Client: My target is a DUF4332 domain-containing protein, possibly just one domain of it: MNIKSIEGIGDVYAERLRDAGVRTTDDLLKKGGTAKGRAELVATTGLTENQILEWTNRADLHRIRGIGSEYADLLEFAGVDTVAELARRDAVNLYEKLKVVNEEKKKVRRQPSLEQVGKWIEQAMSLPRAVEY

My starting design is an 80-residue minibinder: MSEEELRREAEEVIDLAYELLRNERPPPREAESVLRALMDYARRFPPFARELRRLADRVYYKYDGLFDLRVIAEYRRFSQ

Predicted complex (target, then binder):
Amino acid sequence: MNIKSIEGIGDVYAERLRDAGVRTTDDLLKKGGTAKGRAELVATTGLTENQILEWTNRADLHRIRGIGSEYADLLEFAGVDTVAELARRDAVNLYEKLKVVNEEKKKVRRQPSLEQVGKWIEQAMSLPRAVEY
Amino acid sequence: MSEEELRREAEEVIDLAYELLRNERPPPREAESVLRALMDYARRFPPFARELRRLADRVYYKYDGLFDLRVIAEYRRFSQ
């Protein structure tokens, strides 16, 4: 996916990331998945470690089939901003939280089903770790 | 205060919010302080308002149950 698909990455930040060799969410995950890579991105872009890590975790979420920009936004609003956190959630509890958040904030047109949430959690549990802390 | 100083303060609040969001069980006063700062700087520094509003929403919903009624009312006015 293009790096600008991540909410909060505008033209200025996208240009800085491009100059550092990051054009796609896959590029960001590869470079930002290690502490060393994040430190290098901080040095070359002037962004903070927290900002780089936040966007790297968002890129990691996009490895889950069915999680596009809208569902990733909804998940973050429900307190799920990493693949590791998604893997730890109970499907029913997460489904109910997503429903409440979306009813109030209208982040997605179609509420994710309990079955979809369950499949997201299963993928999160089985995916190889891509982000070191 | 100058635009440069306000920008720097807004950047610090953004950084504090990201640190808070990595904590599963923050002290309620810390979460409250960060939420209020996010809402305040979203008004005072328009260039970052979109990101600050987004972070305020994330903090509010992630720590559902931590905020007292006064803070809830402040957030609801802000989010309109």
């Amino acid at each position: 996916m293009n790096i600008k698909s991540i909410e909060g990455i505008g033209d200025v930040y996208a240009e800085r990331l491009r100059d550092a060799g990051v054009r796609t969410t896959d590029d960001l995950l590869k470079k930002g998945g290690t502490a060393k890579g994040r430190a290098e991105l901080v040095a070359t872009t002037g962004l903070t470690e927290n900002q780089i890590l936040e966007w790297t975790n968002r890129a990691d979420l996009h490895r889950i089939r069915g999680i596009g920009s809208e569902y990733a936004d909804l998940l973050e609003f429900a307190g799920v901003d990493t693949v590791a956190e998604l893997a730890r959630r109970d499907a029913v509890n997460l489904y109910e939280k997503l429903k409440v958040v979306n009813e109030e904030k209208k982040k997605v047109r179609r509420q994710p089903s309990l079955e979809q949430v369950g499949k997201w959690i299963e993928q999160a549990m089985s995916l190889p770790r891509a982000v070191e802390y | 205060m100058s635009e440069e100083e306000l920008r720097r303060e807004a950047e610090e609040v953004i950084d504090l919010a990201y640190e808070l969001l990595r904590n599963e069980r923050p002290p309620p006063r810390e979460a409250e302080s960060v939420l209020r700062a996010l809402m305040d700087y979203a008004r005072r520094f328009p260039p970052f308002a979109r990101e600050l509003r987004r972070l305020a929403d994330r903090v509010y919903y992630k720590y559902d149950g931590l905020f007292d009624l006064r803070v809830i009312a402040e957030y609801r006015r802000f989010s309109q």

What does the site look like?

Consultant: It is mostly helical and highly charged. The target presents acidic E54, D73, E76 and D81 along with aromatic F77, and the binder's third helix meets them with R54, D57 and R58. Further along that helix, Y61 and D64 engage the target's stretch from K97 to K105. The binder's first helix sits by target N50, and its loop residue E24 faces target E85 and R88. All the structures and binding changes here come from computation, not experiment.

Client: Call the best design at each step the parent. How is the thermodynamic favourability of binding affected by the swaps Y18Q and E51I?

Consultant: It is predicted to fall sharply, so the starting design remains the parent. Binder Y18, in the first helix, rests against target N50, Q51 and E54, while binder E51, in the third, only grazes target Y13 and Q51. The variant has no reliable placement on the target. Losing the broad aromatic surface is a plausible cause, but the two swaps cannot be separated.

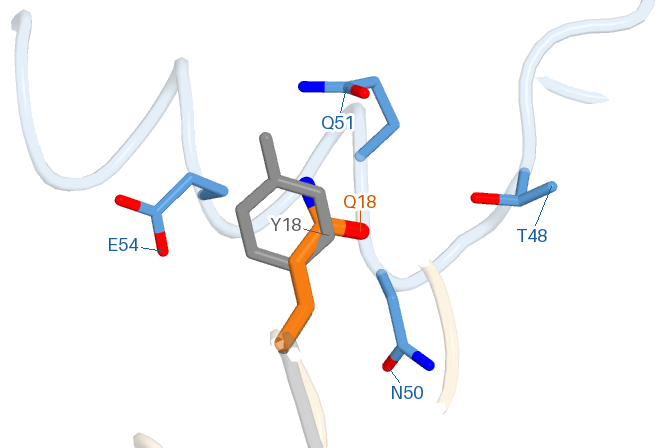
Y18Q overlaid on the parent's pose, with the old side chain gray, the new one orange, and target T48, N50, Q51 and E54 blue. The close-ups each come from a single predicted structure, whose polar contacts are dashed; only those that persist from model to model count as bonds in the text.

Client: Would you expect R54Y to help this binder engage the target?

Consultant: No, it should hinder engagement, and it is dropped. Binder R54, in the third helix, forms salt bridges with target D73 and E76 and lies against target E7 and F77. Tyrosine keeps that packing and hydrogen-bonds to target E76, but both bridges go, as does the one from binder R58 to target E76. Positive charge seems valuable here, even with the target's own R58 nearby.

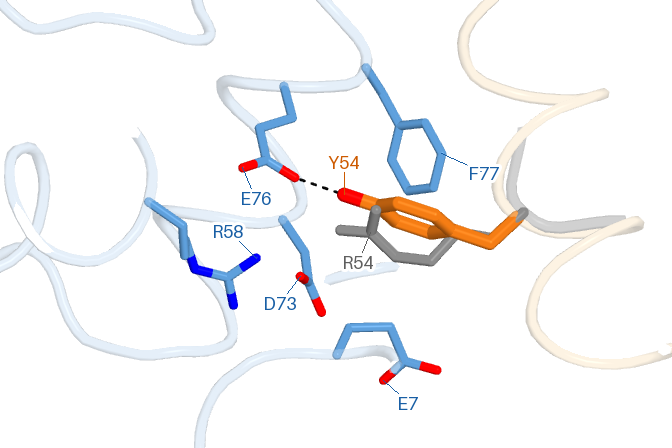
R54Y with target E7, R58, D73, E76 and F77.

Client: What's the binding verdict on R54W with R58Y?

Consultant: Unfavourable: much weaker predicted binding, so neither is kept. Between them, these third-helix arginines pair with target E54, D73, E76 and D81, and both touch target F77. With aromatics in their place, no dependable complex emerges. Rings might suit a phenylalanine neighbour, but they presumably cannot satisfy the carboxylates around it.

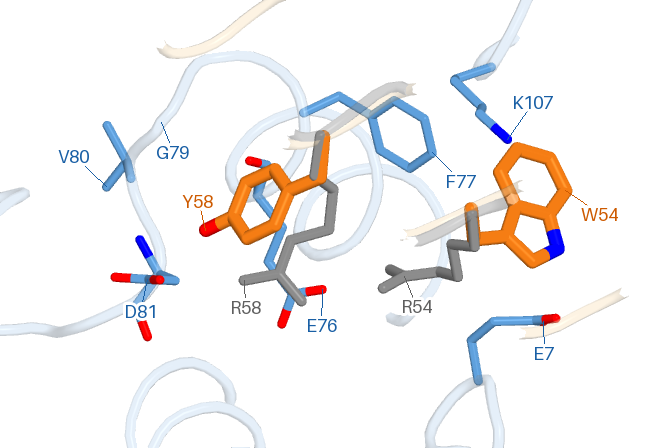
R54W and R58Y overlaid on the parent's pose, with target residues including E76, F77 and D81.

Client: Characterise the binding outcome of E19A with L69P.

Consultant: Predicted binding is essentially unchanged, and the parent stays. Binder E19, in the first helix, only brushes target N50, and alanine makes no lasting contact. Binder position 69, in the fourth helix, is off the interface as either leucine or proline. Proline often disrupts helices, but no binding penalty shows here.

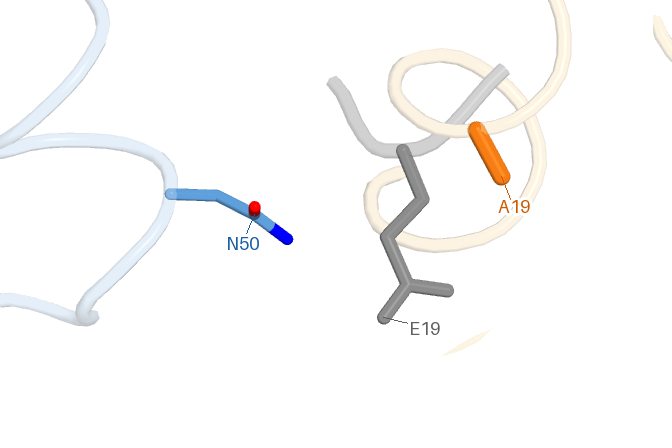
E19A with target N50.

Client: Would R58Y alone leave the binder binding any differently from the parent?

Consultant: Yes, far more weakly in the prediction, so the arginine stays. Binder R58 bridges to target E54, E76 and D81 while lying against E76 and F77, and the tyrosine variant finds no convincing pose. This step isolates the swap: it does severe damage even with binder R54 intact, probably because the acidic patch needs a long, positively charged partner.

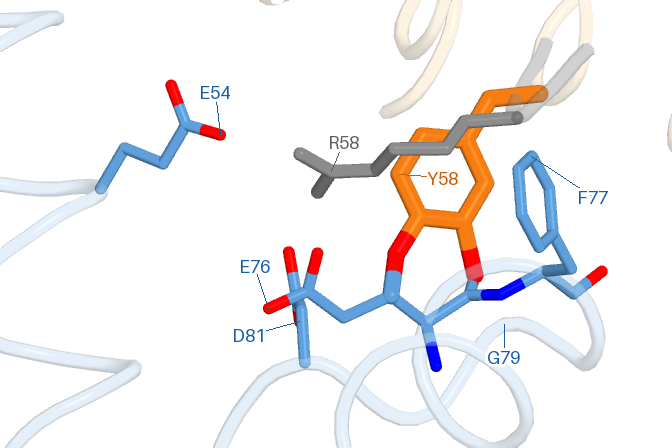
R58Y with target E54, E76, F77, G79 and D81.

Client: How do R50K and K62E affect the favourability of binding?

Consultant: It goes down steeply in the model, and both are discarded. In the binder's third helix, R50 forms a salt bridge with target E7, and K62 sits against target G79. The variant's pose is too uncertain to read contacts from. R50K preserves charge, whereas K62E reverses it near an acidic surface, so I suspect repulsion, though neither swap is seen alone.

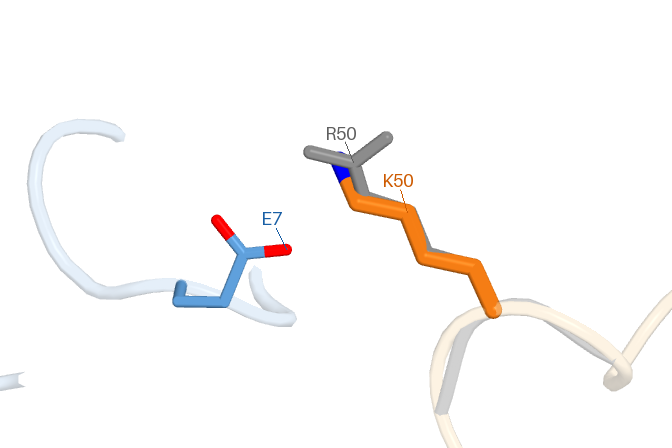
R50K overlaid on the parent's pose, with target E7.

Client: Would you expect E19Y with Y75N to help engagement?

Consultant: No, they should hinder it badly, so the parent stands. Binder E19 skims target N50, and binder Y75, in the fourth helix, skims target K105. The variant cannot be placed with confidence, and such marginal contacts don't explain so large a loss.

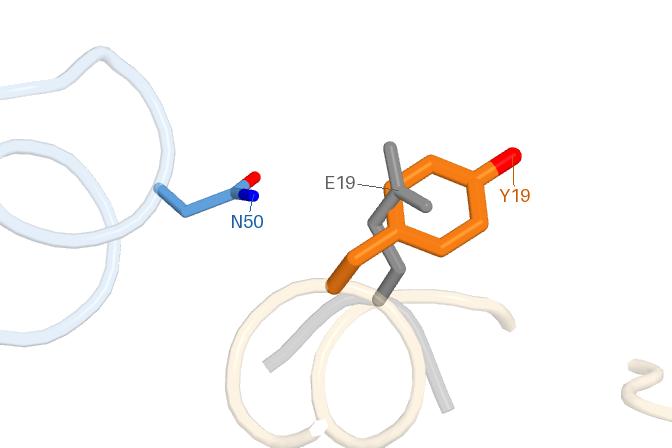
E19Y with target N50.

Client: What's the verdict on E24R?

Consultant: Favourable: stronger predicted binding, and this becomes the parent. In the binder's loop, E24 pairs with target R88 but sits near the like charge of target E85. Arginine reverses the arrangement, pairing with E85 and sitting near R88. Either residue meets both attraction and repulsion, so I infer that a positive charge strikes the better balance, perhaps helped by arginine's reach.

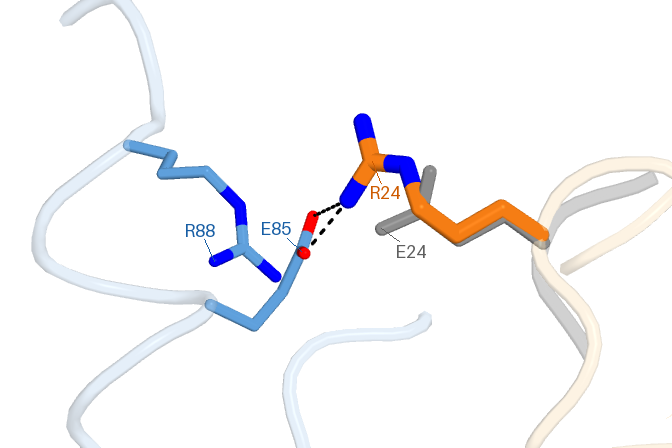
E24R with target E85 and R88.

Client: Characterise the outcome of R54Y with Y61M.

Consultant: Impaired binding is predicted, and neither carries forward. Tyrosine at binder position 54 again trades salt bridges with target D73 and E76 for a hydrogen bond to E76. Binder Y61 lies against target V101, E104 and K105, with a backbone hydrogen bond to target K97. Methionine keeps those and reaches target F77, but gives up the hydrogen bond to E104. Elsewhere, binder K62 gains a bridge to target D81, and binder D64 loses its bridge to target K97. Since R54Y hurts by itself, methionine's own effect is unclear.

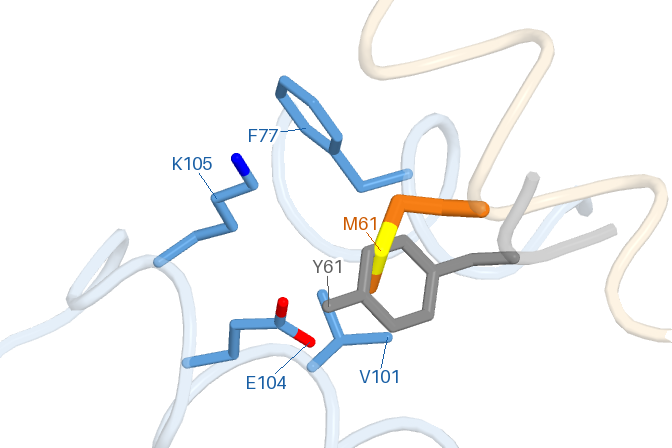
Y61M with target F77, V101, E104 and K105.

Client: Would D57P with K62Q bind any differently from the parent?

Consultant: Yes, it is expected to bind far more weakly, and the pair is set aside. Binder D57 touches target F77 and forms a salt bridge with target K105, while binder K62 meets target G79. No trustworthy pose remains after the swaps. Proline may distort the helix that carries most of the interface, but the lost lysine could also matter.

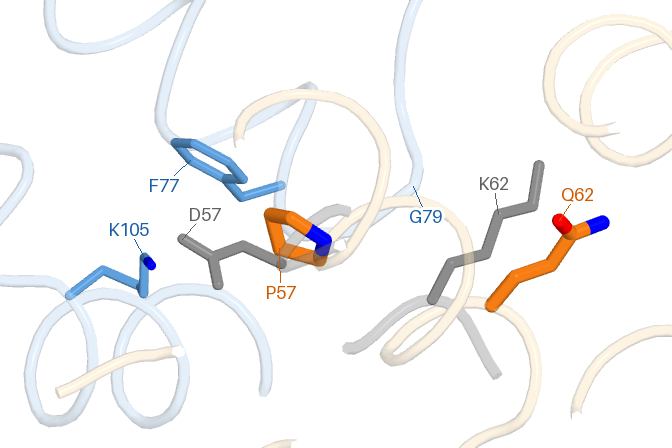
D57P and K62Q with target F77, G79 and K105.

Client: What happens to the favourability of binding with R24D and D68S?

Consultant: It is predicted to go down, so the parent keeps R24. Aspartate restores the earlier pattern of a bridge to target R88 and a like charge beside target E85. Binder loop position 68 makes no stable contact before or after. That fits a preference for positive charge at binder position 24, although D68S may contribute.

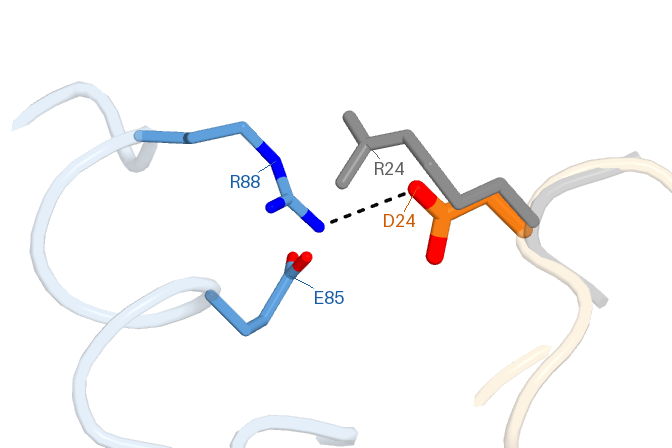
R24D with target E85 and R88.

Client: Should L16R with E30T help the binder engage?

Consultant: No, modelled engagement seems unaffected, and the parent is retained. Binder position 16 is in the first helix and 30 is in the second. Neither holds a target contact with its old or new side chain, which may be why these charge changes matter so little.

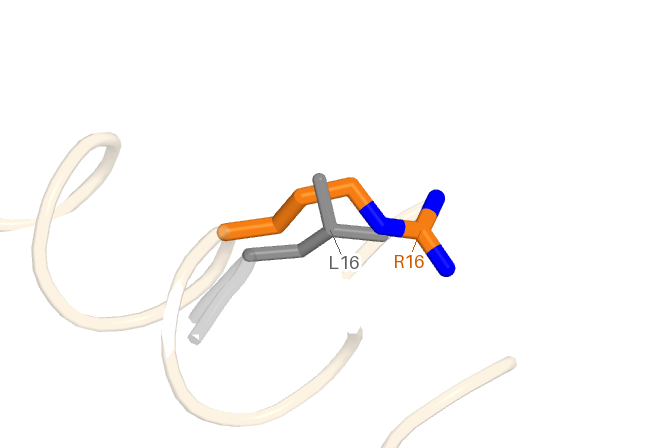
L16R, with no target residue close enough to draw.

Client: What's the binding verdict on R29A with G65A?

Consultant: Favourable: binding is computed to be stronger, and both join E24R in the parent. Binder position 29, in the second helix, and 65, in the third, have no persistent target contact before or after, so contacts don't explain the gain. Alanine favours a helix much more than glycine does and might steady the third helix, but neither swap can take the credit alone.

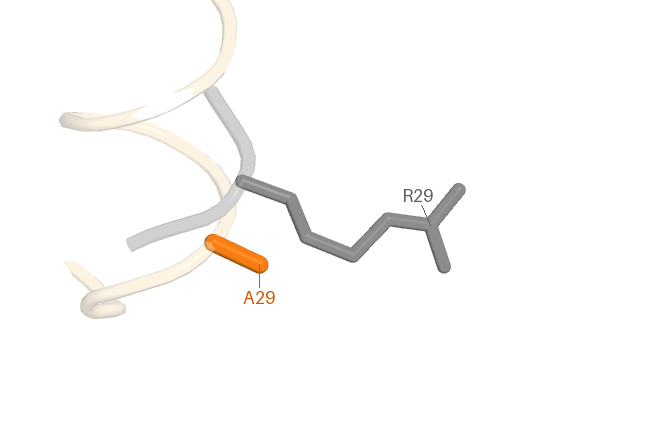
R29A, with no target residue near enough to show.

Client: How would you characterise binding with Y41M and F48K?

Consultant: Improved, by prediction, making this the new parent. Binder position 41, in the second helix, and 48, in a loop, stay off the interface. The contacts shift elsewhere: binder R22 loses its hydrogen bond to target N50 and settles against target Y133, while binder R50 loses its bridge to target E7. The pair may subtly alter how the helices sit, though the cause of the gain is uncertain.

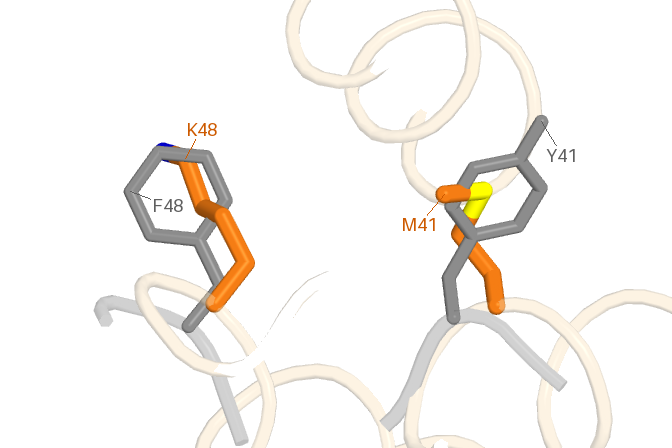
Y41M and F48K, with no target residue within drawing distance.

Client: Would R24V with D57Y change how it binds?

Consultant: Yes, predicted binding is far weaker, and neither is adopted. In the parent, binder R24 bridges to target E85 and leans on target R88, while binder D57 contacts target F77 and K105. The variant has no well-defined pose. Valine cannot make the loop's salt bridge, and tyrosine may crowd the space that aspartate occupies. Either or both could be responsible.

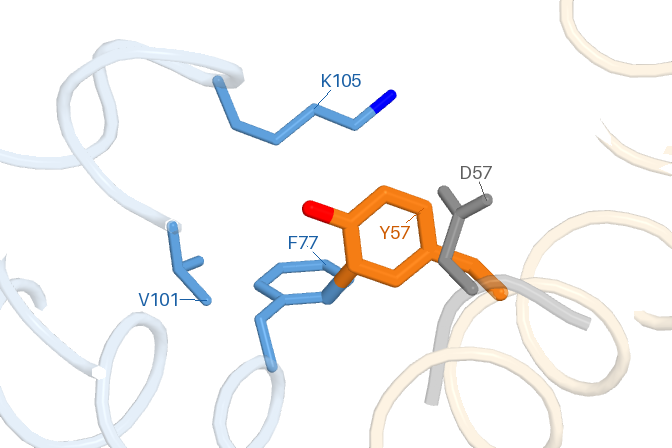
D57Y with target F77, V101 and K105.

Client: How is the favourability of binding affected by S2T?

Consultant: It is about the same in the prediction, so serine stays. This loop position at the binder's N-terminus holds no target contact as either residue. Binder R58 regains packing and a salt bridge with target E76, but without a clear overall benefit.

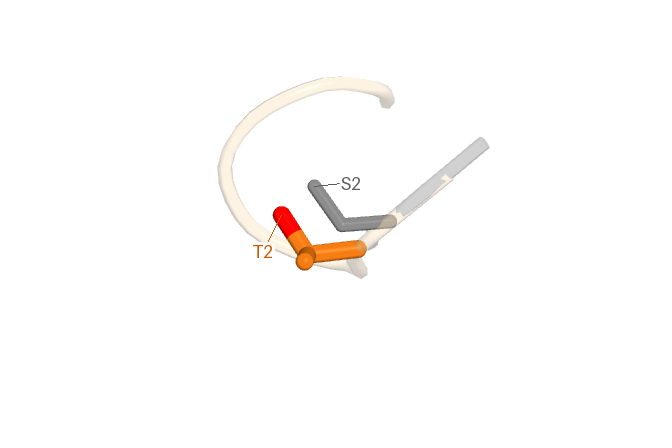
S2T, with no target residue close enough to draw.

Client: Would you expect L38T with D57A to help?

Consultant: No, predicted engagement seems unaffected, and the parent stays. Binder position 38, in the second helix, is off the interface either way. Alanine at binder position 57 still touches target F77 but loses the packing and salt bridge with target K105. That bridge therefore looks dispensable. The losses in the proline and tyrosine steps more likely reflect backbone strain, bulk or the accompanying swaps than the missing charge.

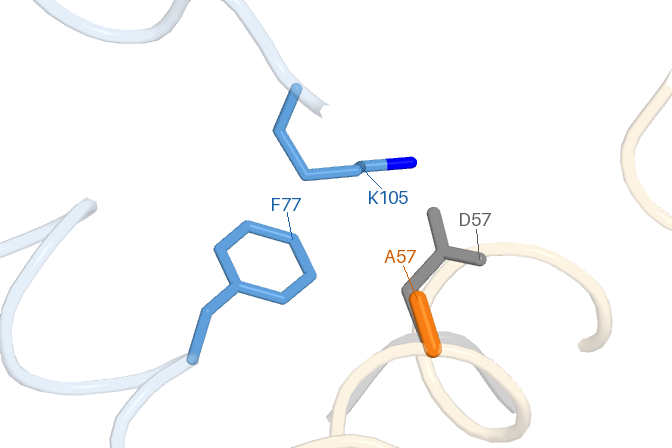
D57A with target F77 and K105.

Client: What's the verdict on E30T with L69P?

Consultant: Indifferent: no real change in predicted binding, and neither is kept. These positions, in the binder's second and fourth helices, make no lasting target contact before or after. That agrees with the earlier steps in which each swap has a different partner.

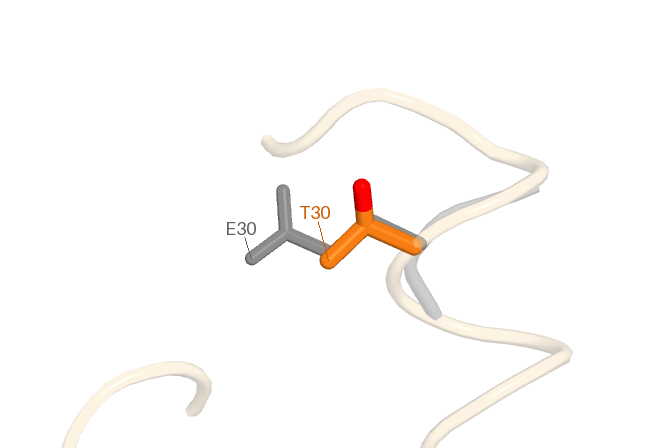
E30T, with no target residue near enough to show.

Client: Which design comes out best overall?

Consultant: The one carrying E24R, R29A, Y41M, F48K and G65A. It is predicted to bind far better than the start, with a confidently modelled interface: MSEEELRREAEEVIDLAYELLRNRRPPPAEAESVLRALMDMARRFPPKARELRRLADRVYYKYDALFDLRVIAEYRRFSQ

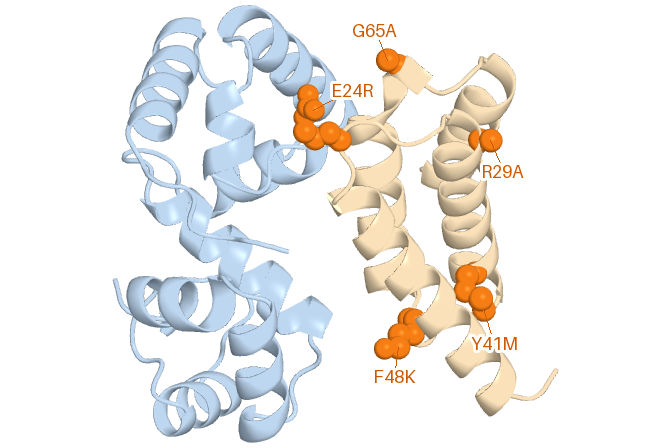
The whole final complex, with the target pale blue, the binder pale orange and the side chains that differ from the start as orange spheres.

Client: So what does this target want from a binder?

Consultant: The predictions favour long, positive side chains at the acidic patch around target F77. In the best design, binder R54 bridges to target E54, D73 and E76, binder R58 bridges to target D81, and both lie against F77. They also favour arginine over an acidic residue at binder position 24, facing target E85.

Binder Y61 supplies packing and hydrogen bonds along the target's K97 to K105 stretch, supported by salt bridges from binder D64 to target K97 and binder R76 to target E104. In the binder's first helix, D15 and Y18 meet target N50, and R22 meets target Y133. These look worth keeping, although no single swap establishes their value. Binder position 57 appears to accept a small side chain, charged or not, and changes away from the interface can also improve predicted binding.

The clearest things to avoid are aromatics in place of binder R54 or R58. On the less certain evidence of paired swaps, the predictions also disfavour proline or a bulky ring at binder position 57, and replacing binder Y18 or K62.